# Fitting a helical minibinder to a charged patch of CutA

The site on the divalent-cation tolerance protein CutA, from a Hyphomicrobiales bacterium, offers little hydrophobic surface. Lysines, arginines and glutamates project from a helix and its neighboring strands, and a binder has to compensate for the water it strips from them.

Target sequence: MSQSSEGQSSIIMIYTTFPSKAEAKKAGADLVERRLAACVNIFPRMISIYEWEGEMQTSRETAMIVKTVSGLQDAVYTALKATHQYSTPAFIVYPASASSVEFEAWVKQQTQSPPKGA

Starting minibinder, 93 residues: MPPELRALLARLYERAYQAHLRLRRRYPRRYRAIPAAERRQRGRELRAEYMREHDELERVHDMLDQIEANGQGPTAEEQGMLAWINRVLARYD

Computed backbone of the complex, before any changes:
């Protein structure tokens, strides 16, 4: 497995949330189409529990995991920020301590720009 | 998948997306319009209304996913789903 301590771009997972499945799917498709992510995983019907103004709140959200390389972290943030008009969504970066060689290679391939002349 | 169905689903997916955005815009405006003295009780009622509409829009999207996964011309059952989807989405046009 490759290690993040090697000093090169490493695989990251980005946890983020959306109010709805529709919004997550649109944002996720955009990230993949623009090669900012190798793939996204979308988990609808998440229950969020939190305290707000002294009262416990429950809401329903959709979670998304973005699989990409660390060098694209800021570009992913910018793209997702543009889609979240009314909230400050979760955006948490989890560096991978290890990844299989095959998966890392695939993620890097999927996040490279297409060859010139395409 | 028939091209006519593909085009219809693309339009309905976009309408569902826009409906979620419109619903989310409406709630804060309506909440702020509640007099402060009434905000706790009427705010809870407004939130319950929002959650019912949100859940309904999530069901719309789930039905679209089912029709897309089948990928054939819409069955009679799916035509009924499409009619319901159109009625729900029309509230957000």
């Amino acid at each position: 497995m490759s290690q993040s301590s090697e000093g090169q771009s490493s695989i990251i997972m980005i946890y983020t949330t959306f109010p709805s499945k529709a919004e997550a799917k649109k944002a996720g498709a955009d990230l993949v189409e623009r090669r900012l992510a190798a793939c996204v995983n979308i988990f609808p019907r998440m229950i969020s529990i939190y305290e707000w103004e002294g009262e416990m709140q429950t809401s329903r959200e959709t979670a998304m995991i973005v699989k990409t390389v660390s060098g694209l972290q800021d570009a992913v943030y910018t793209a997702l920020k543009a889609t979240h008009q009314y909230s400050t969504p979760a955006f948490i970066v989890y560096p991978a301590s290890a990844s299989s060689v095959e998966f890392e290679a695939w993620v890097k391939q999927q996040t490279q720009s297409p060859p010139k002349g395409a | 998948m028939p091209p006519e169905l593909r085009a219809l689903l693309a339009r309905l997916y976009e309408r569902a997306y826009q409906a979620h955005l419109r619903l989310r815009r409406r709630y804060p405006r309506r909440y702020r319009a509640i007099p402060a003295a009434e905000r706790r009780q009427r705010g809870r009622e407004l939130r319950a209304e929002y959650m019912r509409e949100h859940d309904e829009l999530e069901r719309v999207h789930d039905m679209l996913d089912q029709i897309e996964a089948n990928g054939q011309g819409p069955t009679a059952e799916e035509q009924g789903m499409l009619a319901w989807i159109n009625r729900v989405l029309a509230r957000y046009d």

All structures and binding changes here are computational predictions, not observations.

At the start, binder helix 1 lays Y17 across the target's A22, E23 and K26. Helix 2 hydrogen-bonds to the target backbone through R47, H54 and E58, and presents aspartates to target K21, K25 and R60. Each mutant is made from, and compared with, the working design, the best binder so far.

## Y17R, R47E and H61E

For Y17R, R47E and H61E, the predicted call is greatly reduced binding. The mutant gives up the tyrosine ring, the arginine bonded to target T58 and the histidine bonded to target K25. It has no reliable placement, so its new contacts are unknown. The starting sequence remains the working design.

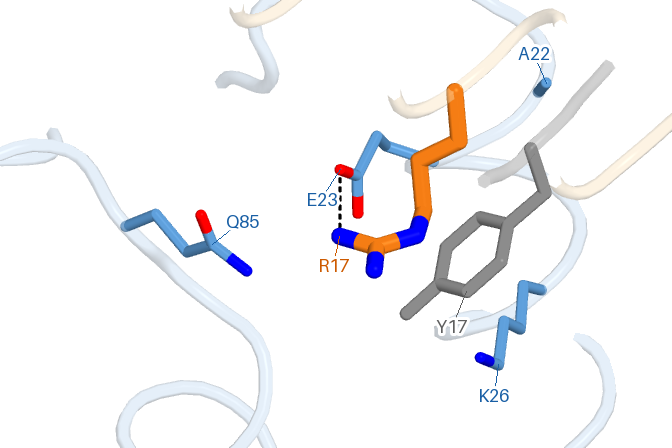
Y17R, with the old side chain gray, the new one orange, and target A22, E23, K26 and Q85 blue. The close-ups each come from a single predicted structure, whose polar contacts are dashed; some don't hold up in repeat predictions, and the text doesn't count them.

## E14W, H20S and D62Y

E14W with H20S and D62Y seems to diminish predicted affinity sharply. Aromatic rings replace the acids paired with target K26 and K21, and the side chain against target S20 shrinks. Lost charge pairing may be why no clear complex emerges.

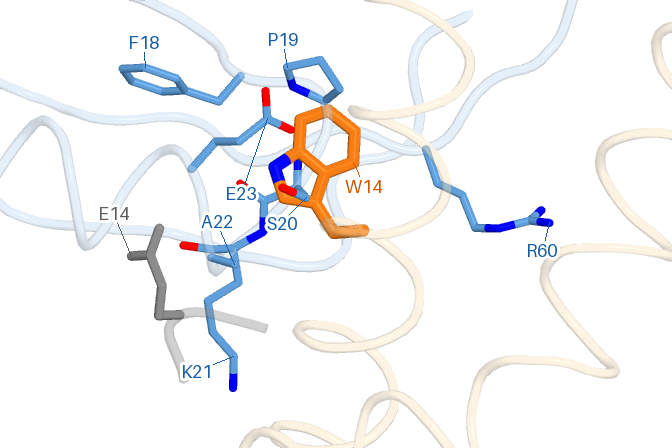
E14W overlaid on the earlier pose, with target residues including S20, K21, A22 and E23.

## L21I, R47K and M51D

Computed for L21I, R47K and M51D: tighter binding to the target. Binder I21 still touches target E23, and K47 keeps the bond to the backbone of target T58, though it sits near the like charge of target R60. Where methionine only rested against R60, D51 adds a salt bridge, and binder H54 and D55 now lean on that arginine too.

The added acid is a plausible cause, but it is not tested alone. All three mutations enter the working design.

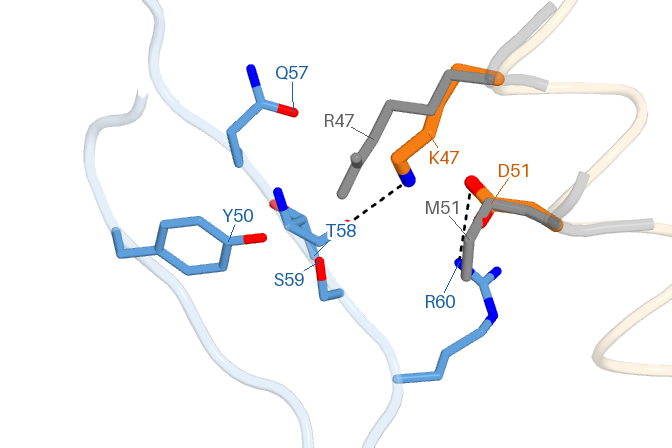
R47K and M51D with target Y50, Q57, T58, S59 and R60.

## H54A, E58D and G80A

With H54A, E58D and G80A, the prediction is much poorer binding and no settled pose. Binder H54 and E58 normally bond to the backbone of target P19 and K21. Alanine has no polar side chain to offer, and aspartate may fall short. Binder G80, in helix 3, has no steady contact to lose.

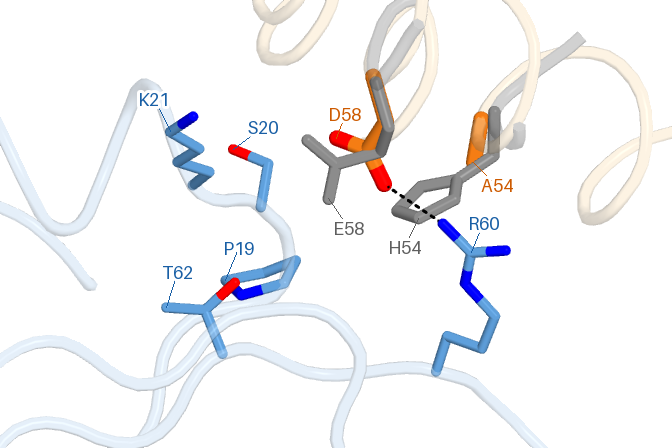
E58D and H54A with target P19, S20, K21, R60 and T62.

## Y17V, E56Q and H61Q

Y17V, E56Q and H61Q appear to lower modelled affinity. Valine touches the same residues as tyrosine, while Q61 stays against target K21 and A22 but lets go of K25. Binder Y13 and E68 pick up that lysine, and I21 loses target E23. Binder position 56 makes no steady contact either way. These exchanges do not clearly explain the decline, and the mutant is set aside.

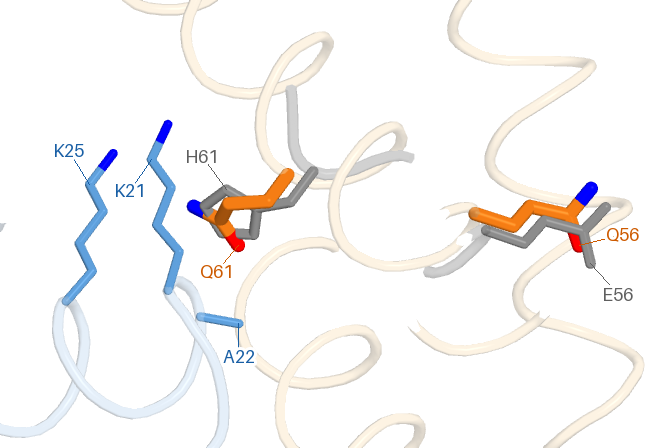
H61Q and E56Q with target K21, A22 and K25.

## H54P and E58M

Computed for H54P and E58M: far weaker binding, with no dependable pose. Neither new side chain can reproduce the hydrogen bonds to the backbone of target P19 and K21, and proline probably distorts binder helix 2.

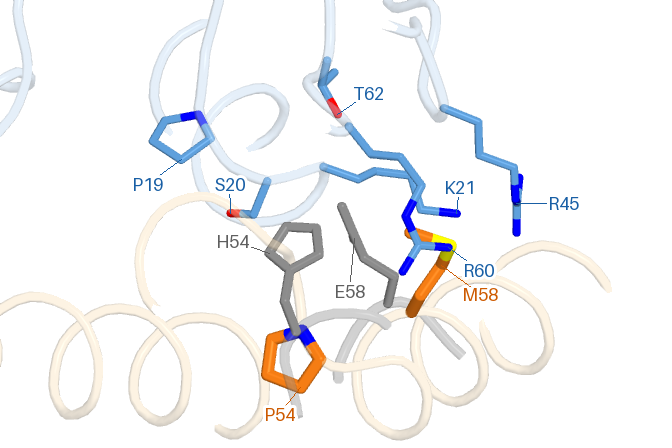
E58M and H54P with target P19, S20, K21, R45, R60 and T62.

## I21R, H54P and N86R

The predicted call on I21R, H54P and N86R is a large loss of binding. Proline again removes the histidine bonded to target P19. Arginine at binder position 21 could in principle pair with target E23, but no credible complex shows this. Binder N86 lies outside the interface.

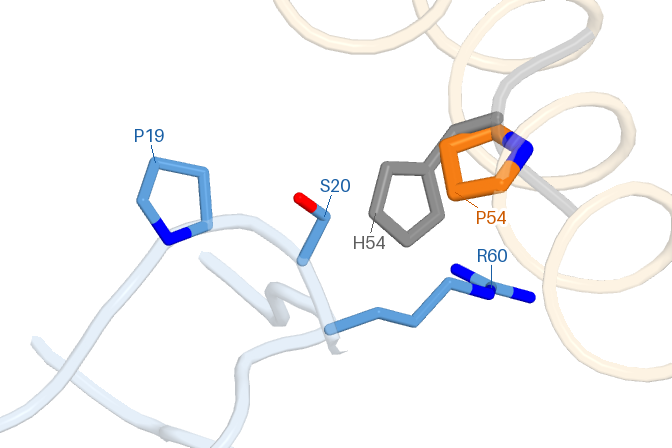
H54P superimposed on the earlier pose, with target P19, S20 and R60.

## I21N, E58K and H61W

I21N, E58K and H61W seem to cut predicted affinity severely, leaving the pose uncertain. Binder E58 meets the start of the target helix, where exposed backbone amides generally favor an acid, so lysine is probably a poor match. The other mutations alter side chains touching target E23 and K25, and may contribute.

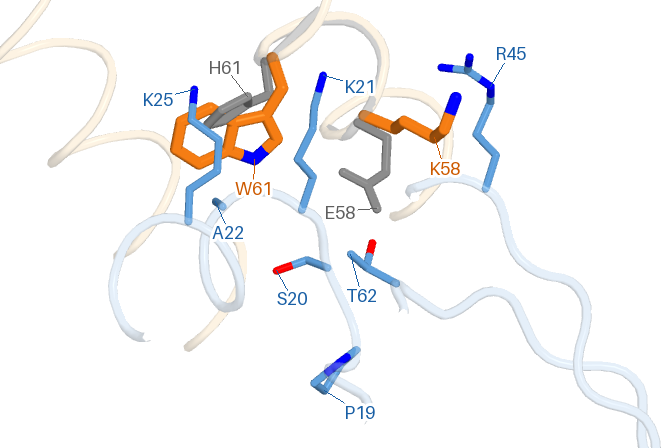
H61W and E58K laid onto the earlier pose, with target residues including S20, K21, A22 and K25.

## H54I and H61W

Computed binding for H54I with H61W is much weaker, and the binder finds no clear seat. Isoleucine cannot supply histidine's hydrogen bond to target P19, and tryptophan may be too bulky beside target K21, A22 and K25.

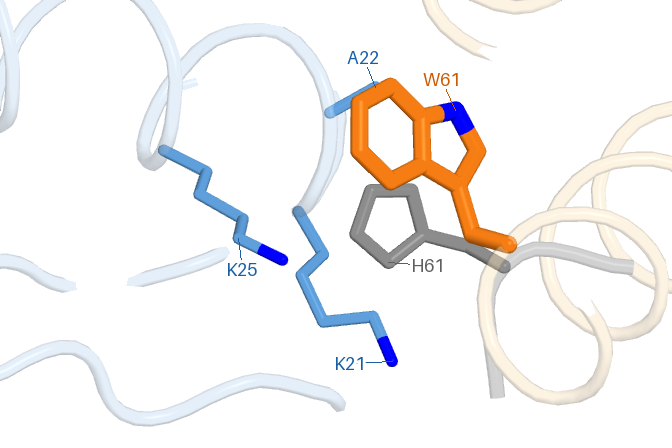
H61W with target K21, A22 and K25.

## K47H, H54F and D55E

For K47H, H54F and D55E, the prediction is strongly reduced binding. All three positions lie around target R60. Phenylalanine keeps a ring but lacks histidine's nitrogens, and glutamate carries its charge farther out. Either could upset this polar cluster, though there is no trustworthy structure to check.

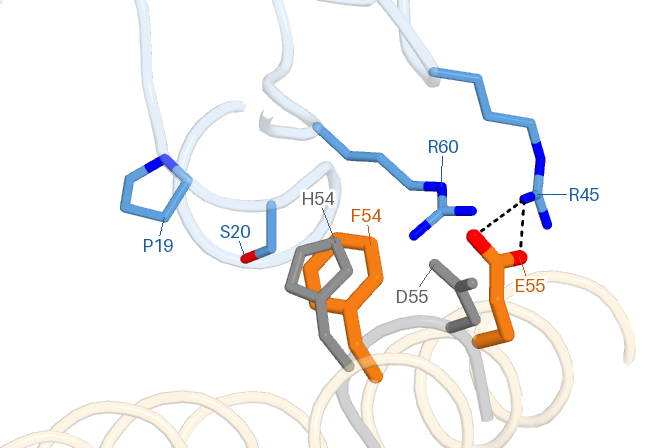
H54F and D55E with target P19, S20, R45 and R60.

## Y17W and D65Y

Y17W with D65Y appears to diminish modelled affinity greatly. Binder D65 bridges target K21 and K25 with a charge that tyrosine lacks, and tryptophan needs more room against the target helix. The new contacts are unresolved.

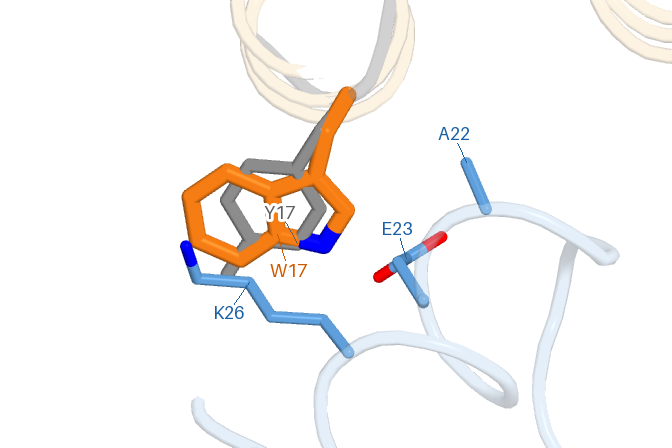
Y17W overlaid on the earlier pose, with target A22, E23 and K26.

## Y17R, K47N and D51Q

Computed for Y17R, K47N and D51Q: far weaker binding and no defined complex. Glutamine forfeits the salt bridge to target R60, asparagine may not reach target T58, and arginine would bring positive charge toward target K26.

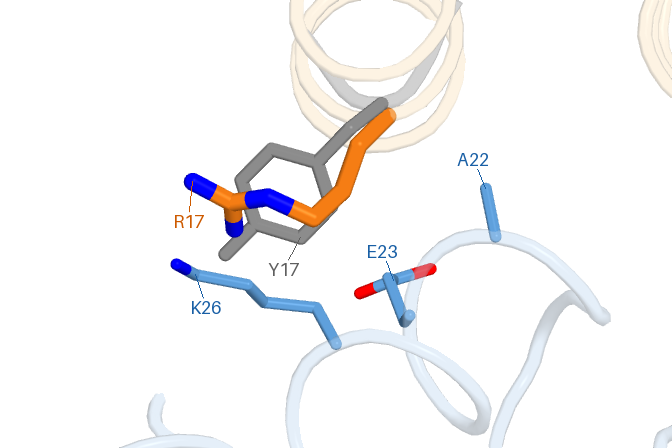
Y17R with target A22, E23 and K26.

## R40P, K47R and D65R

R40P, K47R and D65R draw a prediction of much reduced binding, without a reliable pose. Proline removes a salt bridge to target E55, and D65R reverses the charge facing target K21 and K25. K47R merely restores the starting residue, making it a less likely culprit.

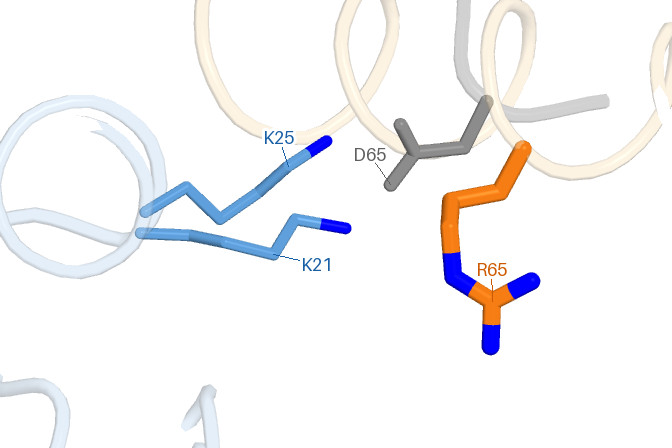
D65R superimposed on the earlier pose, with target K21 and K25.

## R24V, D51Q and E58L

R24V, D51Q and E58L seem to lower predicted affinity steeply. They remove salt bridges to target E23 and R60 and the hydrogen bond to the backbone of target K21. Losing anchors on both binder helices could explain why no pose stands out.

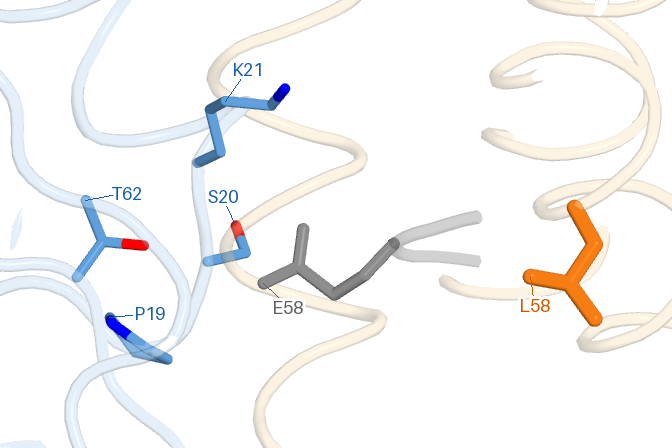
E58L laid onto the earlier pose, with target P19, S20, K21 and T62.

## Y17R, R24Y and K47E

Computed for Y17R, R24Y and K47E: much weaker binding, with placement uncertain. An acid near target R60 looks reasonable, but any benefit is presumably outweighed by losing the ring against the target helix and the arginine paired with target E23.

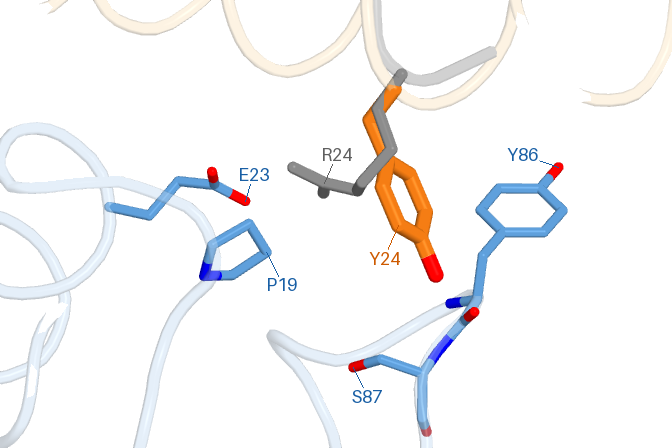
R24Y overlaid on the earlier pose, with target P19, E23, Y86 and S87.

## Y17V, P28Y and H61Q

For Y17V, P28Y and H61Q, the predicted call is enhanced binding. Binder Y28 rests against target Y86, where proline made no steady contact. V17 keeps target A22 and K26, but both it and binder I21 lose target E23. Q61 again releases target K25, which binder Y13 and E68 take up.

Y17V and H61Q fared worse alongside E56Q, so the new aromatic contact is the likely gain, although retaining binder E56 may also matter. All three mutations join the working design.

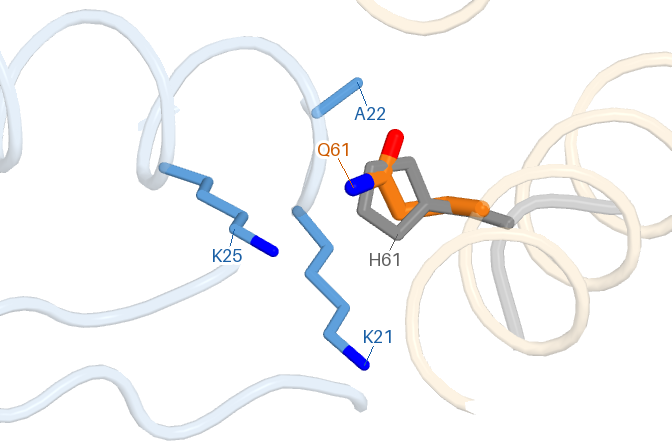
H61Q with target K21, A22 and K25.

## Y13F and R25A

Y13F with R25A seems to enhance predicted affinity. Without the hydroxyl, binder F13 trades a hydrogen bond to target K25 for contact with A22, K25 and K26, plausibly using the lysines' hydrocarbon stems. Binder A25 drops arginine's hydrogen bond to target Q85 but still touches Y86, and binder R44 gains a salt bridge to target E55. Their contributions cannot be separated, and both mutations are kept.

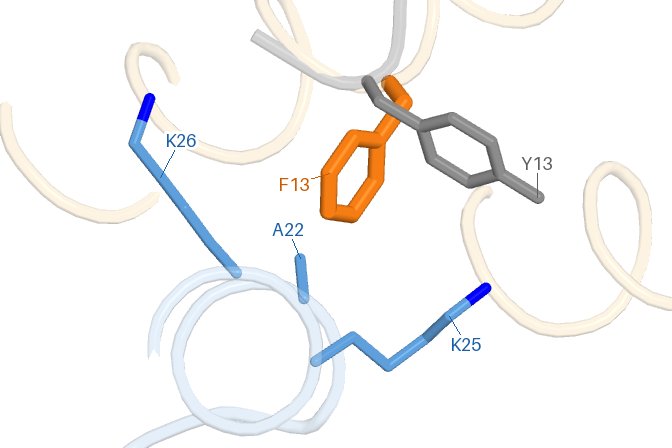
Y13F with target A22, K25 and K26.

## Y13F, Y17V, L21I, R25A, P28Y, R47K, M51D and H61Q together

The best design overall carries these eight mutations. It is predicted to bind far better than the start, with a confidently modelled interface.

Final sequence: MPPELRALLARLFERAVQAHIRLRARYYRRYRAIPAAERRQRGRELKAEYDREHDELERVQDMLDQIEANGQGPTAEEQGMLAWINRVLARYD

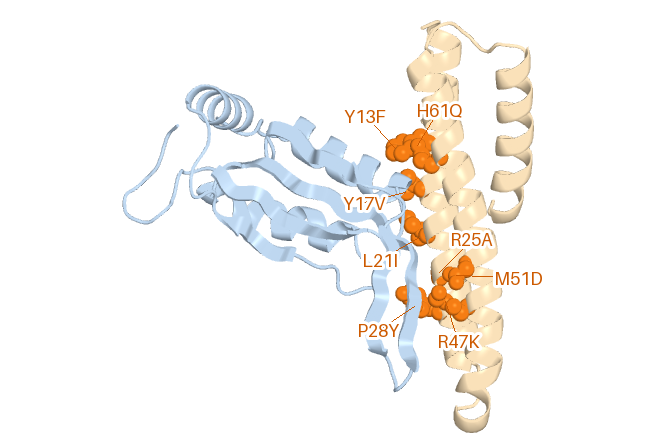
The final complex, with the target pale blue, the binder pale orange and side chains that differ from the start as orange spheres.

The predictions favor an acidic face on binder helix 2, with D51 and D55 at target R60, D62 at target K21 and R45, and D65 at target K21 and K25. Binder H54 and E58 supply hydrogen bonds to the target backbone. Every mutant altering either fares far worse, though always in company with other mutations. Further charge pairs join binder E14 to target K26, R24 to target E23, and R40 and R44 to target E55.

On helix 1, the favored design sets an aromatic ring at 13 and a compact hydrophobic residue at 17 against the target helix, with alanine at 25 and tyrosine at 28 against target Y86. By inference from the combined mutants, the things to avoid are prolines in helix 2, positive charge at binder positions 17, 58 or 65, tryptophan at 61, and the loss of acids facing the target's lysines and arginines.